A methionine lies at the heart of this binding site, among nonpolar side chains ringed by lysines and arginines. It belongs to an SCP2 domain-containing protein from Chloroflexota, and the starting binder is a three-helix miniprotein of 64 residues.

Target sequence: MKFEYYSREWCEEAQKRLNGDPDHLVAARNLIGTFCFRLYDCPDGTDRIAYWKFDKGKCLNVSWEARPAPWKEIRELPFDKEATIGRTSAPFDMFLALNKGEIGILELLRDPKYKIEGSKVEAMKQMKGLNSWNRVCMGIPIEE

Starting binder: MSEVDETARDLLEVIIENSAKRAEEYHDILVEFMTGDSGESEEDTELLRRIAKRLTELYREWAS

Modelled complex:
Amino acid sequence: MKFEYYSREWCEEAQKRLNGDPDHLVAARNLIGTFCFRLYDCPDGTDRIAYWKFDKGKCLNVSWEARPAPWKEIRELPFDKEATIGRTSAPFDMFLALNKGEIGILELLRDPKYKIEGSKVEAMKQMKGLNSWNRVCMGIPIEE
Amino acid sequence: MSEVDETARDLLEVIIENSAKRAEEYHDILVEFMTGDSGESEEDTELLRRIAKRLTELYREWAS
Repeated sequence: MKFEYYSREWCEEAQKRLNGDPDHLVAARNLIGTFCFRLYDCPDGTDRIAYWKFDKGKCLNVSWEARPAPWKEIRELPFDKEATIGRTSAPFDMFLALNKGEIGILELLRDPKYKIEGSKVEAMKQMKGLNSWNRVCMGIPIEE
Repeated sequence: MSEVDETARDLLEVIIENSAKRAEEYHDILVEFMTGDSGESEEDTELLRRIAKRLTELYREWAS
């Protein structure tokens, strides 16, 4: 079965695979808290926002919403450091390129279109878990 | 100290896992990110510098 990249169903499949991957759970032992992702200008004309809640790599919950772009409310949403440990925002095409392996997760640290919000200390402590998260997601078959 | 060492070792593993291209370039990217001026607190700035230093030590040992 193939998924639309970063659809609600894709996010739910990612959650299942993360929680069932022993190598991920070891690598992501320090992945604790909620991460927010904002994907701009998706192919269906939407912006999307997802919140991923982790406990030592296990994804306890993923929420997903989409509305017609530009979805002003989420684009202007202040970063909430009390509710999330980090937020990443970028065009859909950039997230897709990462998921397809066309760019690497570390290369995104230099790209100005890839906006990262949150503590750099937390980002460094969580990076192995984030890298493992990306690896698992890359294994999900997606429609083009 | 163990937080610094653990984090640096984890970052080296990320470099290695992503090094289909060039490990030296990825090491440079992480160090640049950690030490770049972005308004971190004085405490966080010092912690990031220590992590970057330890990562570099581990990377040079691994690469030798």

All structures here are computed, and every effect on binding is an estimate that no experiment has checked. Each trial makes one mutation in the incumbent, the best design so far.

What happens with L11W, when the binder's L11, in helix 1, rests against that methionine, M124, and the target's M127? The mutation is predicted to weaken binding. The variant finds no reliable placement on the target, perhaps because tryptophan's rigid double ring cannot fit where leucine does.

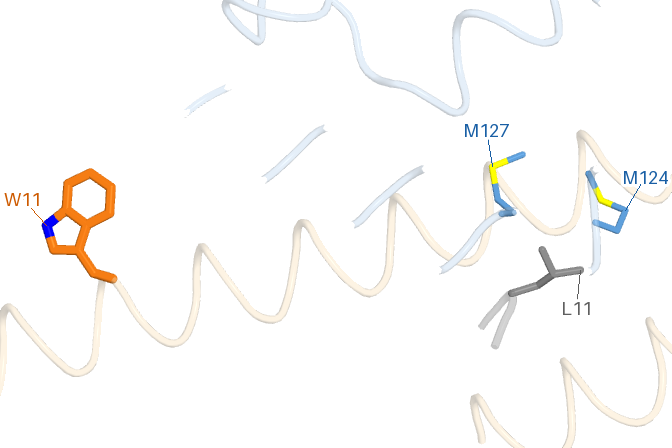
L11W, laid onto the earlier design's pose near M124 and M127, with the old side chain gray, the new one orange and target residues blue. Throughout, dashed lines are the polar contacts of just the one model drawn; the text counts only contacts that most of the models share.

How does E32Q fare, given that E32 in helix 2 forms a salt bridge with the target's R110? Predicted affinity is about the same. Q32 holds no steady contact, and the binder's R22 now sits near the like-charged R110. Glutamate's bridge apparently contributes little on balance.

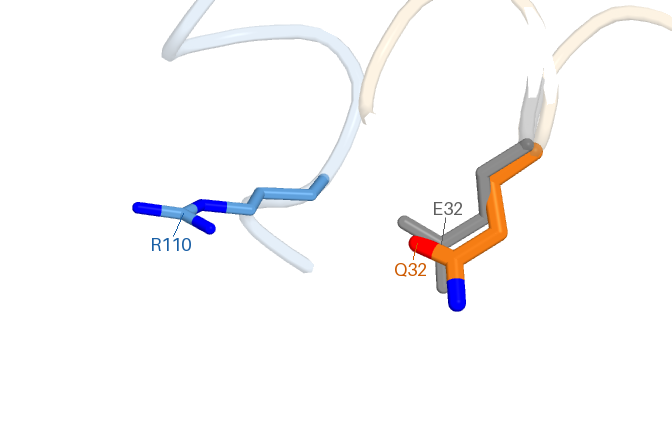
E32Q beside the target's R110.

In helix 1, E17 hydrogen-bonds to the target's N131, so what does E17I do? The variant ranks level with the incumbent. Isoleucine only grazes N131 and its side chain cannot hydrogen-bond, which suggests that the bond is dispensable.

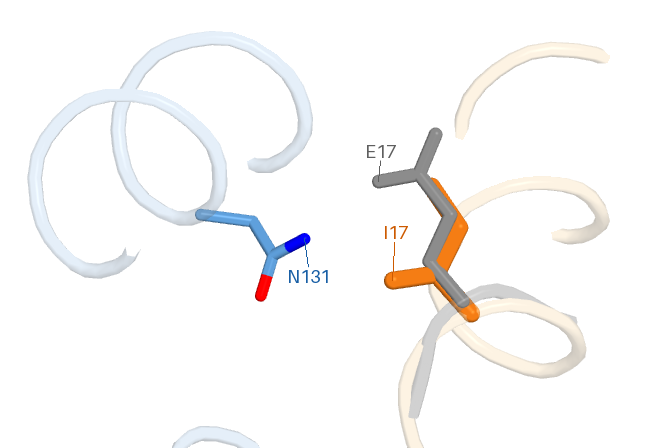
E17I with the target's N131.

What of E40D, which shortens a loop residue lying against the target's K120? The prediction hardly moves. Aspartate keeps the charge but scarcely reaches the lysine, so close packing here seems to matter little.

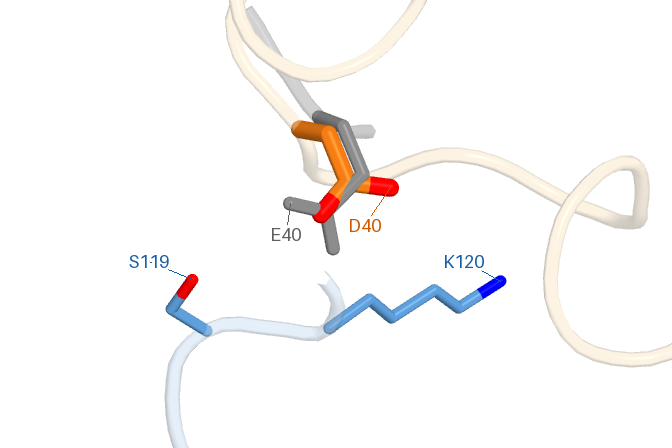
E40D near the target's S119 and K120.

E25 in helix 2 also forms a salt bridge with the target's R110; what follows from E25Q? Predicted binding is essentially unchanged. Q25 just brushes R110, while the binder's Y26 gains a hydrogen bond to the target's E107. Either the bridge is worth little or the new bond offsets its loss.

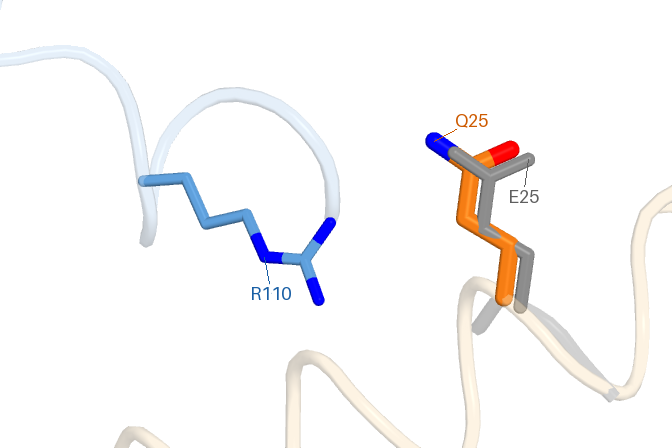
E25Q and the target's R110.

D10 in helix 1 bridges to the target's R29 and K128 and packs against the latter, so where does D10E land? It comes out even in the prediction. The longer glutamate still leans on K128 but makes neither salt bridge, a hint that these pairings are not essential.

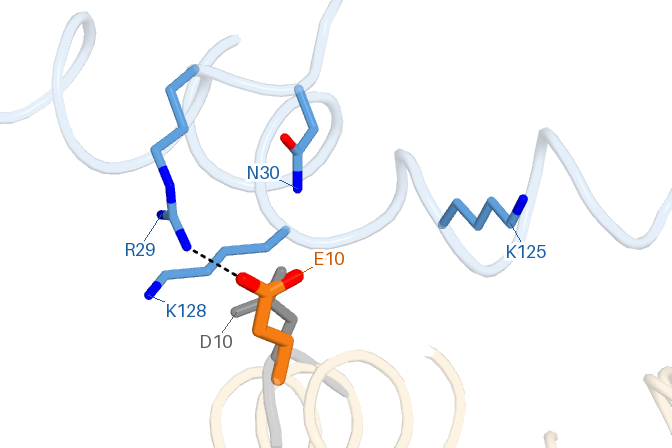
D10E among the target's R29, N30, K125 and K128.

And what if D10K reverses the charge on that aspartate between R29 and K128? This too ranks about the same. K10 sits near the positive R29 with no evident penalty, possibly because a flexible lysine can turn its charge toward water.

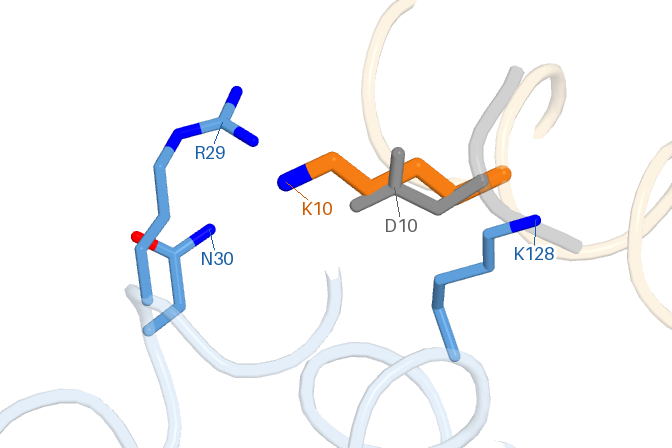
D10K with the target's R29, N30 and K128.

What does E32D make of the salt bridge between the binder's E32 and the target's R110? It is predicted to strengthen binding, and the variant becomes the incumbent. D32 keeps the same bridge, so the contacts alone do not explain the gain. Since glutamine changes little, one inference is that a shorter acid pairs more profitably, having less freedom of movement to give up.

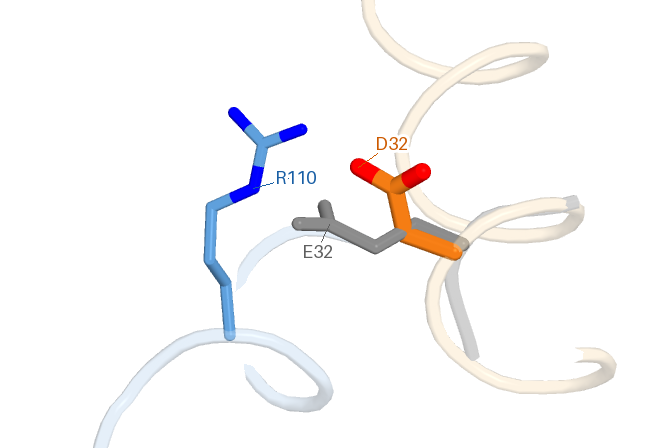
E32D facing the target's R110.

I29 in helix 2 nestles among the target's L106, L109 and R110, so how is I29Q received? Predicted affinity is lower. No dependable bound arrangement emerges, probably because a polar amide is costly to bury against leucines.

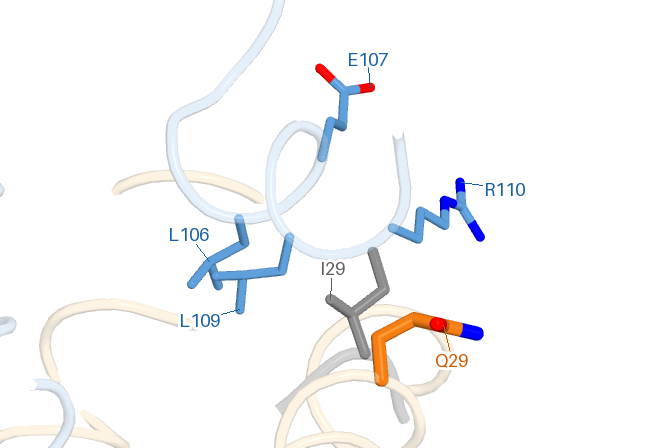
I29Q amid the target's L106, E107, L109 and R110.

What comes of L47E, in helix 3, where leucine packs against the target's V121? The variant falls behind in the prediction, and its position on the target becomes uncertain. Although lysines lie nearby, the immediate partner is a valine, which likely suits leucine's shape and nonpolar surface better than a carboxylate.

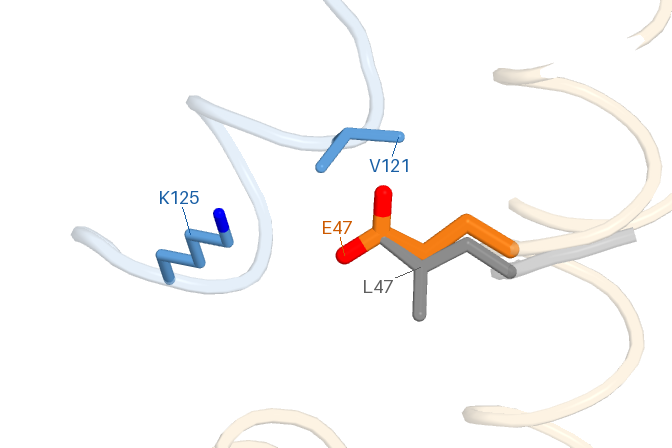
L47E near the target's V121 and K125.

E13 in helix 1 forms a salt bridge with the target's K128; how does E13D compare? It is predicted to boost binding greatly, and the new incumbent carries both D13 and D32. The bridge to K128 persists, while the binder's E25 loses its bridge to R110, and Y26 and F33 lose their packing against the target's E107 and I116. These changes do not account for so large a gain, though the shorter acid may hold K128 in a better geometry.

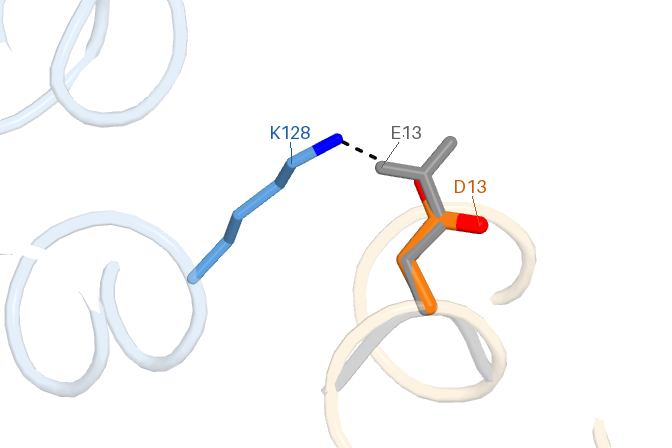
E13D beside the target's K128.

D44 in helix 3 lies against the target's V121, so what is the effect of D44S? Predicted affinity holds steady. The smaller serine hardly meets V121, suggesting that neither the charge nor the packing of aspartate counts for much here.

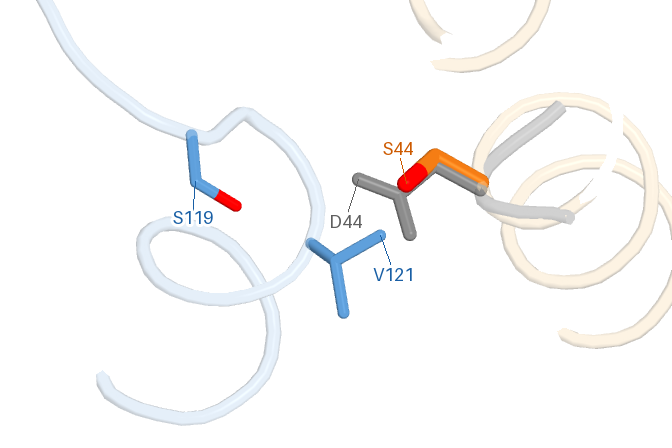
D44S with the target's S119 and V121.

What happens when D13G takes away the side chain that pairs with the target's K128? The variant ranks far lower. Glycine keeps no stable contact, although the binder's Y26 returns to the target's E107. The lost salt bridge is a likely cause, and glycine's flexibility may also loosen helix 1.

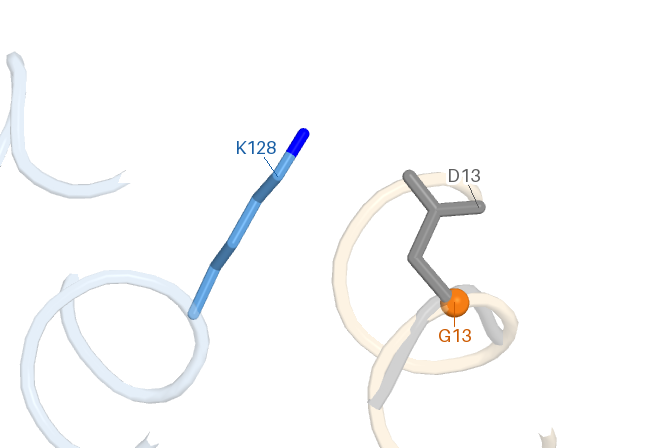
D13G and the target's K128.

How does D10W turn out, putting an aromatic ring in place of the aspartate that bridges to the target's R29 and K128? It is predicted to diminish binding sharply. W10 makes no lasting contact, the binder's E6 loses its bridge to R29, and Y26 again packs on the target's E107. Glutamate and lysine are tolerated here, albeit in an earlier incumbent, so rigid bulk is a likelier culprit than lost charge.

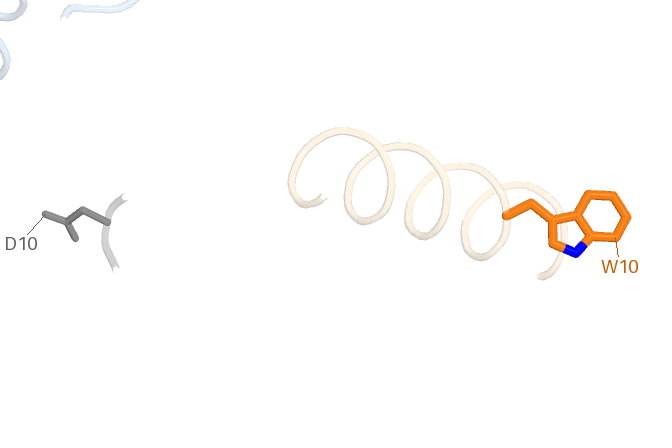
D10W, with the old binder laid onto the new pose and no target residue close enough to be drawn.

What does E40A do to the loop, where E40 rests on the target's K120? The prediction shows no real difference. Alanine has no steady contact, the binder's S38 trades its hydrogen bond to K120 for packing, and F33 regains the target's I116. As with aspartate, the interface seems to manage without this glutamate.

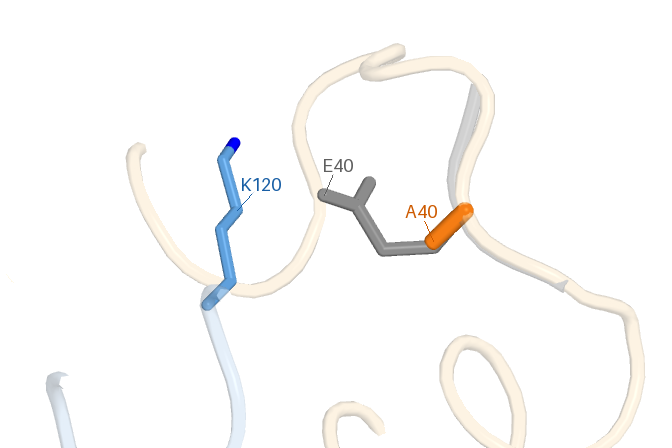
E40A near the target's K120.

G36, in the same loop, only skims the target's K120 in the incumbent; where does G36E rank? It comes out roughly level. Glutamate likewise just skims the lysine, and the binder's E25 ends up near the like-charged E107 of the target. An acid placed near a lysine need not form a salt bridge.

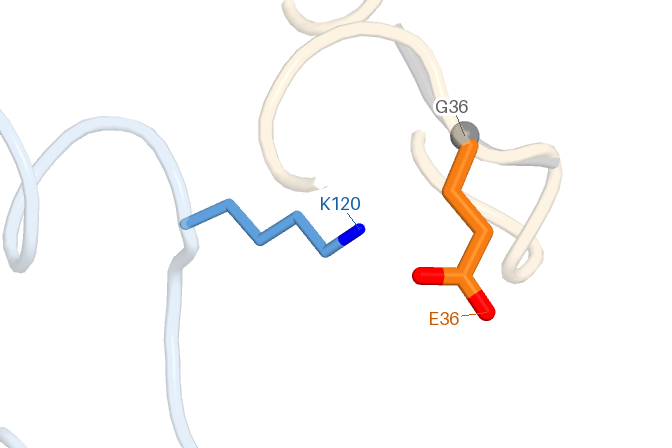
G36E with the target's K120.

What about E17M, at the glutamate that hydrogen-bonds to the target's N131? Predicted affinity stays much as it is. Methionine makes only glancing contact with K128 and N131. Like isoleucine, it appears to find little nonpolar surface to exploit.

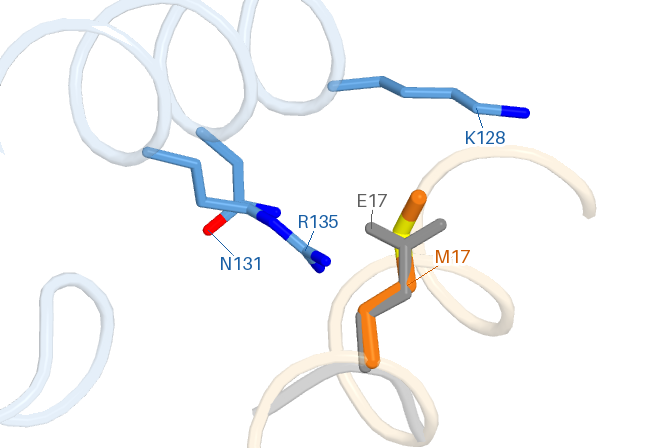
E17M among the target's K128, N131 and R135.

How does L47V fare, exchanging the leucine on the target's V121 for a smaller nonpolar residue? It comes out far behind in the prediction. Valine still packs on V121, so the contacts leave the drop unexplained. Its shorter reach may give a poorer fit, or its branching next to the backbone may unsettle helix 3. Taken with L47E, this suggests that the position needs leucine's shape as well as its nonpolar character.

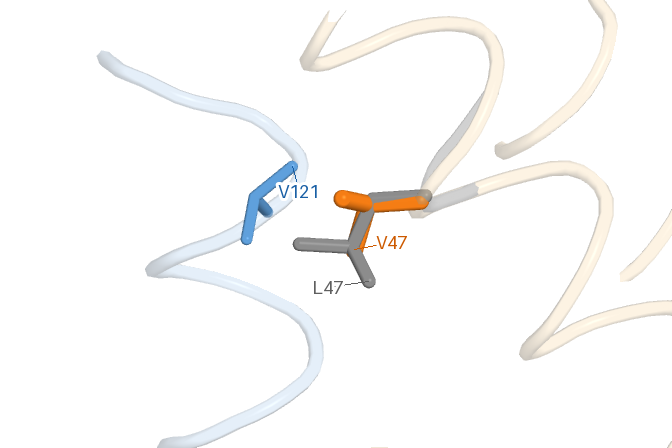
L47V against the target's V121.

The best design overall carries E13D and E32D. It ranks far higher than the start, and its interface is modeled with confidence.

Final binder: MSEVDETARDLLDVIIENSAKRAEEYHDILVDFMTGDSGESEEDTELLRRIAKRLTELYREWAS

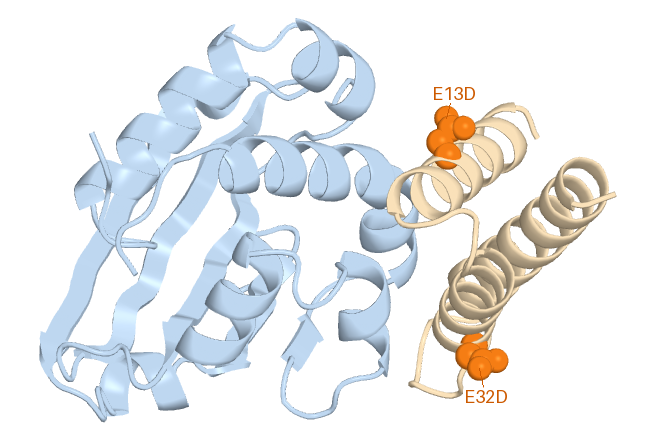
The whole final complex, with the target pale blue, the binder pale orange and the side chains that differ from the start as orange spheres.

What, then, does this target want from a binder? The predictions favor a closely fitted nonpolar center: the binder's L11 on the target's M124 and M127, I29 on L106 and L109, and L47 on V121. The binder's V14, L30, F33, M34 and L48 extend that surface, though no trial tests them. Around it, they favor short acids, with D13 meeting the target's K128 and D32 meeting R110.

Binder positions 17, 25, 36, 40 and 44 accept the substitutions tried with little predicted effect, and position 10 accepts either charge. The changes the predictions disfavor are tryptophan at 10 or 11, glycine at 13, a polar amide at 29, and either a charge or a shorter, branched side chain at 47.